The starting design is an antibody Fv that sits against the molybdopterin synthase sulfur carrier subunit mainly through its heavy-chain loops, with help from CDR-L3. Every structure and outcome here reflects a computer prediction, and none is a laboratory measurement.

Target sequence: MKSGYLILLLYFASAHTYTGKSEDAVPGPMTVSKLFPYLEEKYPGFRKKVLGSCALSVNLDYVDLAEDSEREIQNGDEVGIIPPVSSG

Starting design: VH: QLQLQESGPGLVKPSETLTLTCTVSGGPVLSEYSFWVWIRQPPGKGLEWIGHIYFRGLTAYNPSLKSRVTVSVDTSKNQFSLKLNSVAATDTALYYCARLGGIDDSTVFDIWGQGTLVTVSS VL: QSALTQPASVSGSPGQSITISCTGTSSDILKDNDVSWYQQHPGKAPELMIYKDSERPSGVSDRFSGSKSGNTASLTISGLQAEDEADYYCSSILKNPTQVFGGGTKLTVL

Numbering runs sequentially along each chain. CDR-H1 and CDR-H2 gather around target Phe12, CDR-H2 and CDR-L3 surround target Tyr62, and CDR-H3 follows the target's tail from Pro84 to Ser86. Each round mutates the incumbent, the best design so far.

What does heavy-chain p.Phe35Leu do in CDR-H1? It is predicted to weaken binding. The phenylalanine rests against target Val85. The mutant cannot be placed reliably, so a need for the larger side chain is only a guess.

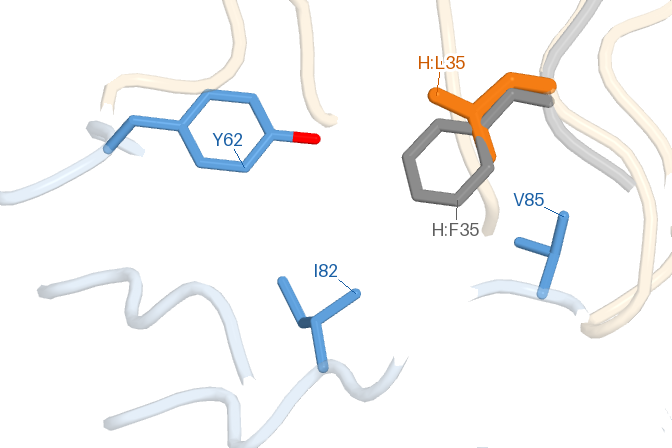
Heavy-chain p.Phe35Leu, with the old side chain gray, the new one orange, and target Tyr62, Ile82 and Val85 blue. Each close-up shows one of several predicted models, with close polar atoms joined by dashes; the text follows the consensus of the predictions, so the two can differ.

How does heavy-chain p.Thr107Trp fare in CDR-H3? Predicted affinity rises, and this becomes the incumbent. Threonine touches target Pro84 and hydrogen-bonds to the Val85 backbone. Tryptophan instead bonds to the target's Ser53 backbone and covers both Pro83 and Pro84, while heavy-chain Phe35 gains target Ile82. The broad indole probably suits the nonpolar proline rings.

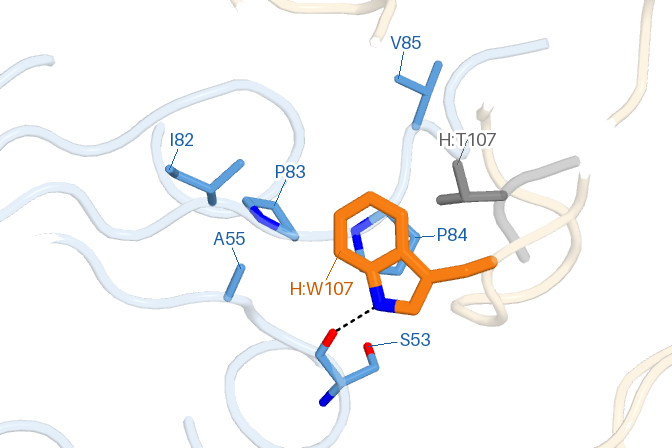
Heavy-chain p.Thr107Trp beside target Ser53, Pro83, Pro84 and Val85.

What follows from light-chain p.Lys95Arg in CDR-L3? It is predicted to be tolerated, without benefit, so the incumbent stays. Lysine only grazes target Asp64, whereas arginine hydrogen-bonds to the target's Gly52 backbone. Loss of the backbone bond between heavy-chain Gly102 and target Val85 may offset this.

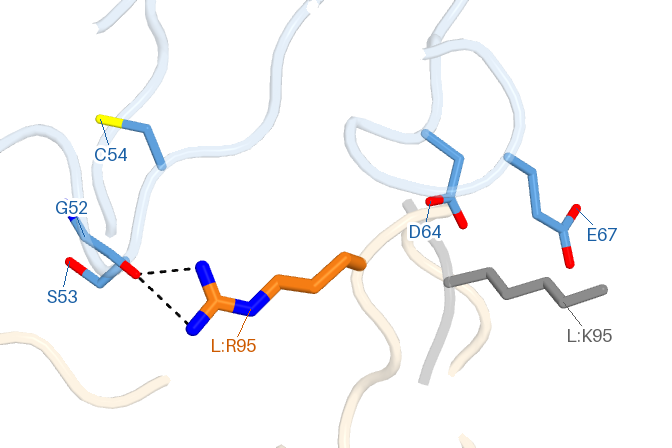
Light-chain p.Lys95Arg near target Gly52 and Asp64.

And light-chain p.Pro97Asp, in the same loop? Predicted binding is weaker. Either residue touches target Tyr62, but heavy-chain Gly102 and Trp107 lose their hydrogen bonds to target Val85 and Ser53. A carboxylate, costly to strip of water, plausibly fits poorly against the aromatic ring.

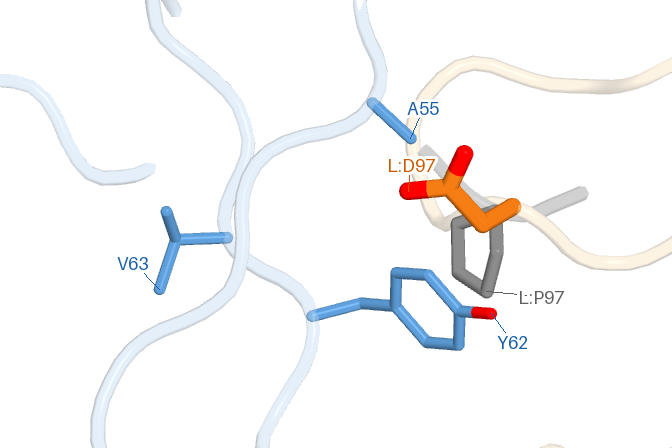
Light-chain p.Pro97Asp with target Ala55, Tyr62 and Val63.

Does heavy-chain p.Glu32Asp in CDR-H1 matter? It brings a predicted gain and is carried forward. Both acids lie against target Phe12 and hydrogen-bond to the Ala13 backbone, while heavy-chain Tyr33 newly reaches target Ser87. The shorter side chain may be easier to hold still, though its unchanged contacts do not explain the gain.

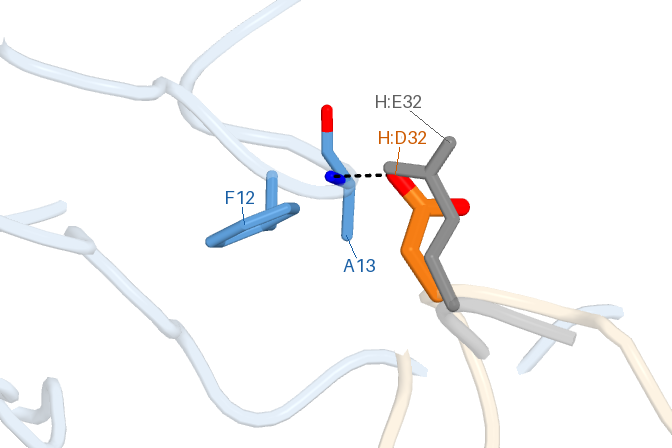
Heavy-chain p.Glu32Asp beside target Phe12 and Ala13.

What happens with light-chain p.Asn96His in CDR-L3? Predicted affinity falls. The incumbent's asparagine and the bulkier histidine both lean on target Asp64, so the contacts leave this result unexplained.

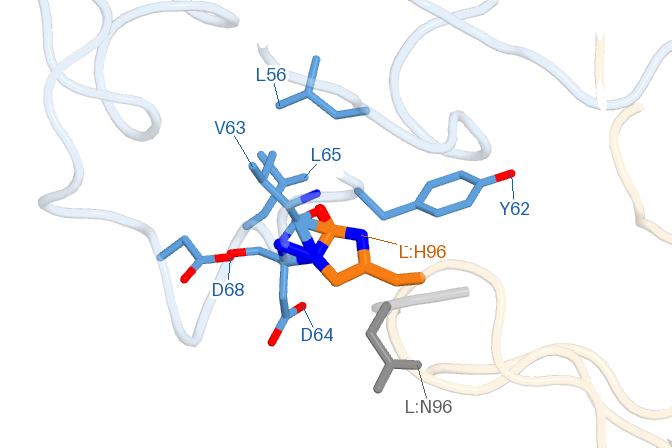
Light-chain p.Asn96His near target Tyr62, Val63 and Asp64.

How does CDR-H2 take heavy-chain p.Leu58Trp? The predicted loss is large. Leucine nestles among target Ser57, Leu60, Asp61 and Tyr62. No dependable arrangement emerges for tryptophan, which may be too big for this spot.

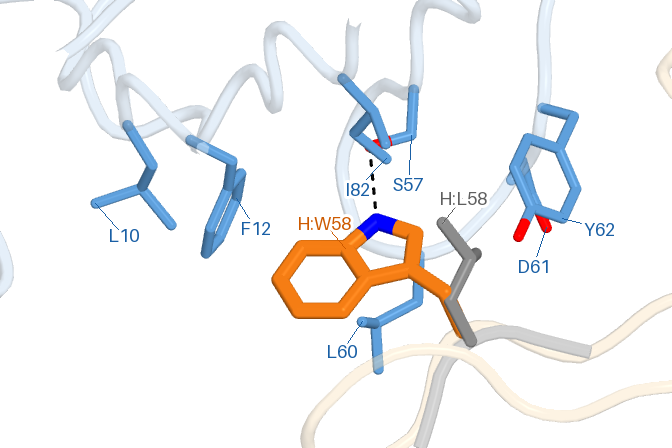
Heavy-chain p.Leu58Trp among target Ser57, Leu60, Asp61 and Tyr62.

What about heavy-chain p.Trp107Tyr in CDR-H3? It is predicted to weaken binding. In the incumbent, tryptophan spans target Ile82, Pro83 and Pro84. Tyrosine keeps the prolines but trades packing against Ile82 for a hydrogen bond to its backbone. Nonpolar coverage appears to be worth more than that bond.

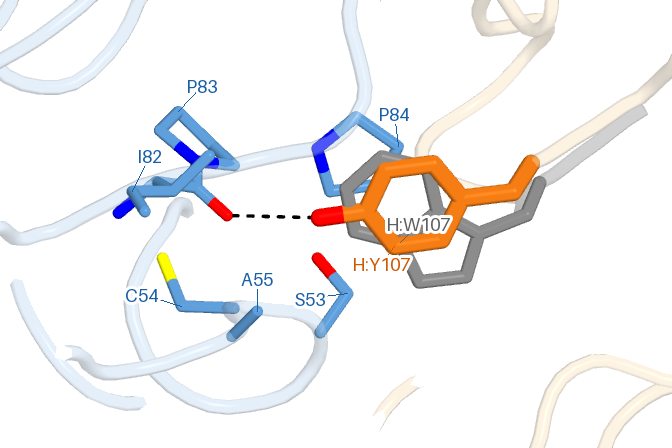
Heavy-chain p.Trp107Tyr with target Ile82, Pro83 and Pro84.

Where does heavy-chain p.Phe55Val in CDR-H2 lead? It leads to a predicted loss. Valine still touches target Phe12, but probably offers it less surface than an aromatic ring does. Light-chain Asn96 also loses touch with target Asp64.

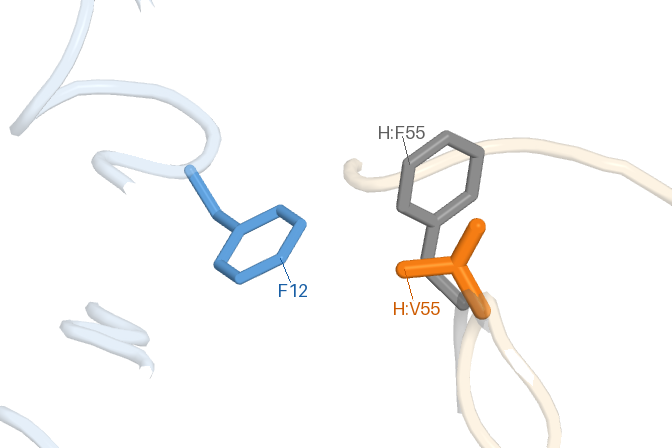
Heavy-chain p.Phe55Val beside target Phe12.

What does the neighboring mutation, heavy-chain p.Arg56Tyr, do? Predicted affinity falls sharply. Arginine lies along target Leu10 and Phe12 and forms a salt bridge with Glu78. Tyrosine retains only Phe12, and heavy-chain Asp32 and Tyr54 lose their own contact with that ring. Arginine's reach and charge may help organize this whole patch.

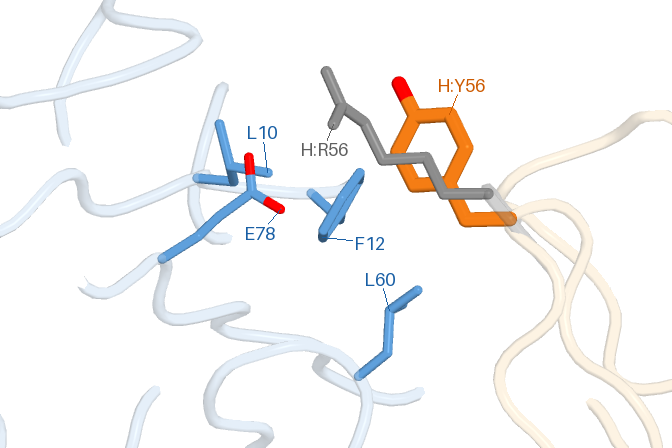
Heavy-chain p.Arg56Tyr near target Leu10, Phe12 and Glu78.

How does light-chain p.Pro97Met fare in CDR-L3? It is predicted to be advantageous and joins the incumbent. Proline touches only target Tyr62 at this stage, while methionine also reaches Ala55, and light-chain Lys95 settles against target Asp64. Flexible nonpolar packing seems to outweigh two losses: light-chain Asn96 leaves target Asp64, and heavy-chain Arg56 gives up its salt bridge.

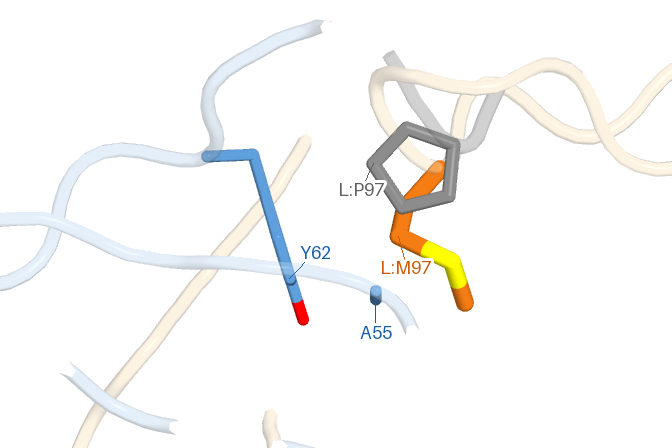
Light-chain p.Pro97Met with target Ala55 and Tyr62.

What if that position changes again, through light-chain p.Met97Tyr? Predicted binding is much weaker. Tyrosine meets target Ala55 and Tyr62 as methionine does, but heavy-chain Arg56 loses target Phe12 and heavy-chain Gly102 loses its bond to target Val85. The rigid ring may push the partners out of register.

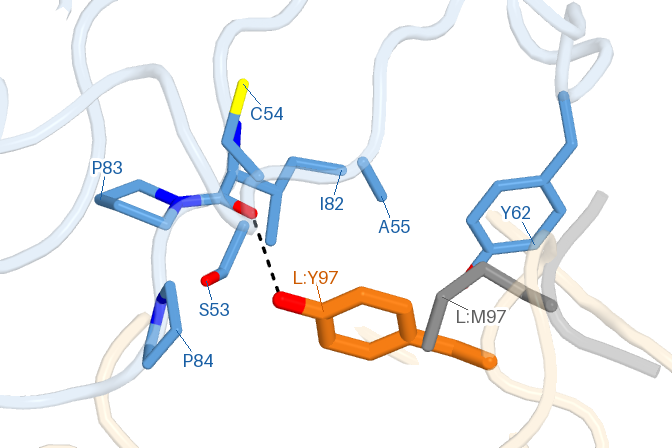
Light-chain p.Met97Tyr near target Ala55, Tyr62 and Ile82.

What is the effect of heavy-chain p.Phe35Met in CDR-H1? Predicted affinity is about unchanged, and the incumbent stands. Phenylalanine now touches target Tyr62 and Ile82, while methionine keeps only Tyr62. A ring thus seems dispensable. Methionine may adapt better than branched leucine, although leucine was tried in a different incumbent.

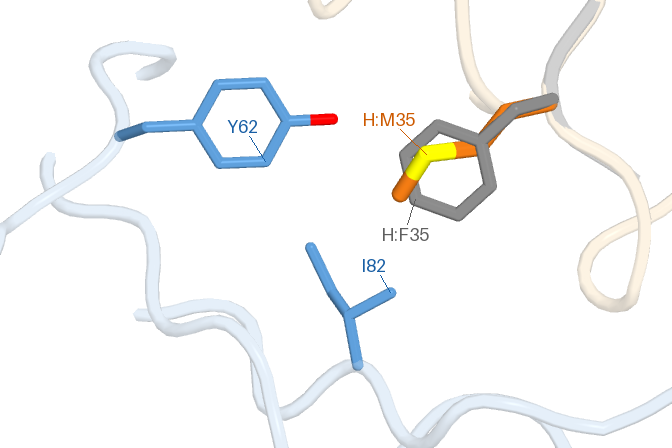
Heavy-chain p.Phe35Met beside target Tyr62 and Ile82.

How does heavy-chain p.Leu58Trp behave in the present incumbent? Again it is predicted to be severely damaging. Tryptophan keeps leucine's contacts with target Leu60 and Tyr62, hydrogen-bonds to Ser57 and extends to Leu10 and Phe12. Heavy-chain Arg56 loses target Phe12, suggesting that the indole makes its extra contacts by crowding a neighbor.

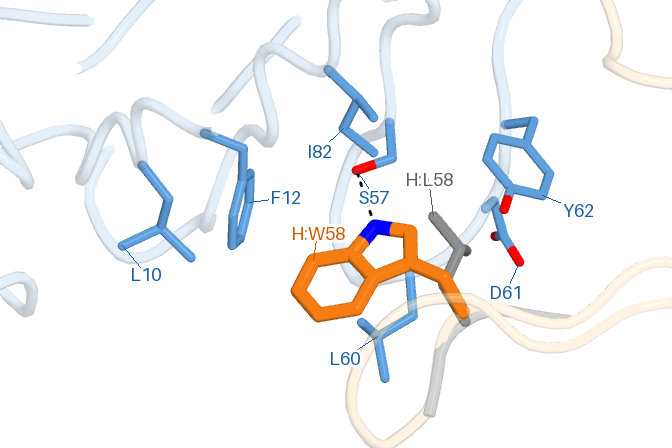
Heavy-chain p.Leu58Trp among target Leu10, Phe12, Ser57, Leu60 and Tyr62.

What comes of heavy-chain p.Trp107Asp in CDR-H3? The result is a large predicted loss. Like the original threonine, aspartate touches target Pro84 and bonds to the Val85 backbone, abandoning Ile82 and Pro83. Heavy-chain Phe35 also switches from target Ile82 to Val85. A small charged group is probably a poor cover for this nonpolar stretch.

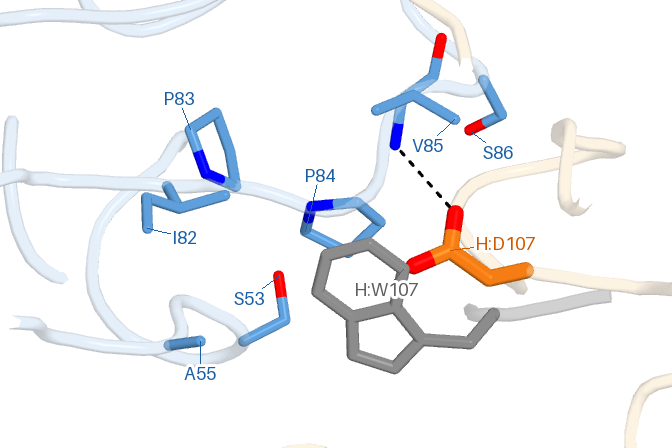
Heavy-chain p.Trp107Asp with target Ile82, Pro83, Pro84 and Val85.

And heavy-chain p.Gly102Tyr, in the same loop? Predicted affinity falls steeply. Glycine pairs backbone to backbone with target Val85. Tyrosine instead contacts target Ala13, Ser14 and Pro83, with a hydrogen bond to Ser14, and the antibody shifts. Light-chain Lys95 gains a salt bridge to target Asp64, but heavy-chain His52 and Arg56 stop packing against target Tyr62 and Phe12. The original arrangement likely has no room for the ring.

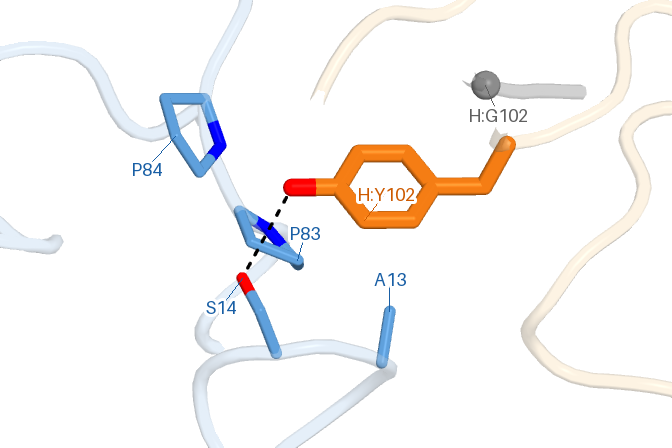
Heavy-chain p.Gly102Tyr, with the old binder laid onto the new pose, near target Ala13, Ser14 and Pro83.

What does heavy-chain p.Leu58Ile do in CDR-H2? It is predicted to strengthen binding and is kept. Isoleucine holds target Leu60 and Tyr62 but releases Ser57. Heavy-chain Arg56 regains its salt bridge with target Glu78, heavy-chain Tyr33 reaches target Gly88, and heavy-chain Asp110 hydrogen-bonds to target Ser86. Different branching at the same size may let the surrounding interface settle.

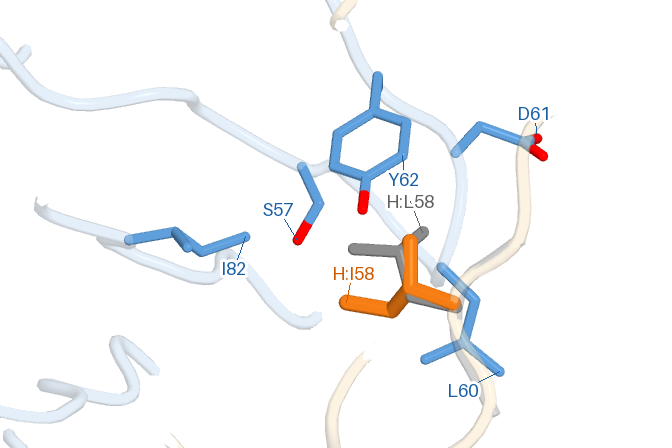
Heavy-chain p.Leu58Ile beside target Ser57, Leu60 and Tyr62.

The best design overall combines heavy-chain p.Glu32Asp, p.Leu58Ile and p.Thr107Trp with light-chain p.Pro97Met. Its predicted binding is far stronger than the starting design's, and its interface is modelled with confidence.

Final design: VH: QLQLQESGPGLVKPSETLTLTCTVSGGPVLSDYSFWVWIRQPPGKGLEWIGHIYFRGITAYNPSLKSRVTVSVDTSKNQFSLKLNSVAATDTALYYCARLGGIDDSWVFDIWGQGTLVTVSS VL: QSALTQPASVSGSPGQSITISCTGTSSDILKDNDVSWYQQHPGKAPELMIYKDSERPSGVSDRFSGSKSGNTASLTISGLQAEDEADYYCSSILKNMTQVFGGGTKLTVL

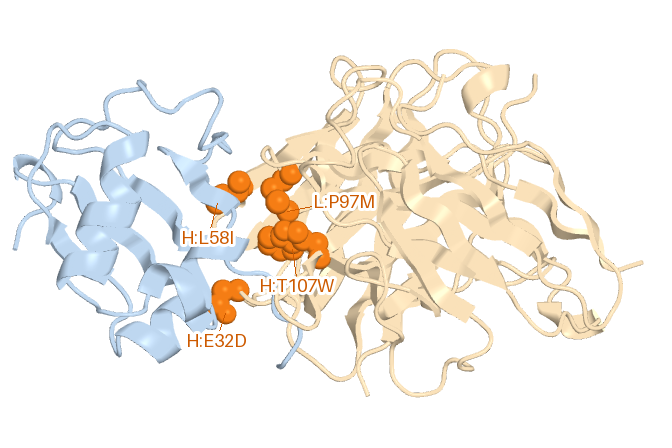
The final complex, with the target pale blue, the binder pale orange and the side chains that differ from the start as orange spheres.

Against this target, the predictions favor nonpolar side chains sized to each patch. Target Ile82, Pro83 and Pro84 are best covered by tryptophan at heavy-chain 107, while glycine at heavy-chain 102 pairs with the tail's backbone. Around target Tyr62, they favor isoleucine at heavy-chain 58, methionine at light-chain 97, and phenylalanine or methionine at heavy-chain 35. Around target Phe12, they favor heavy-chain Asp32, Phe55 and Arg56, the last also reaching target Glu78.

The predictions argue against large rings at heavy-chain 58 and 102 or light-chain 97, aspartate at heavy-chain 107 or light-chain 97, histidine at light-chain 96, and smaller branched replacements for heavy-chain Phe35 and Phe55. Extra contacts at one position seem to be a poor bargain when they disturb the packing around target Phe12 or the backbone pairing with target Val85.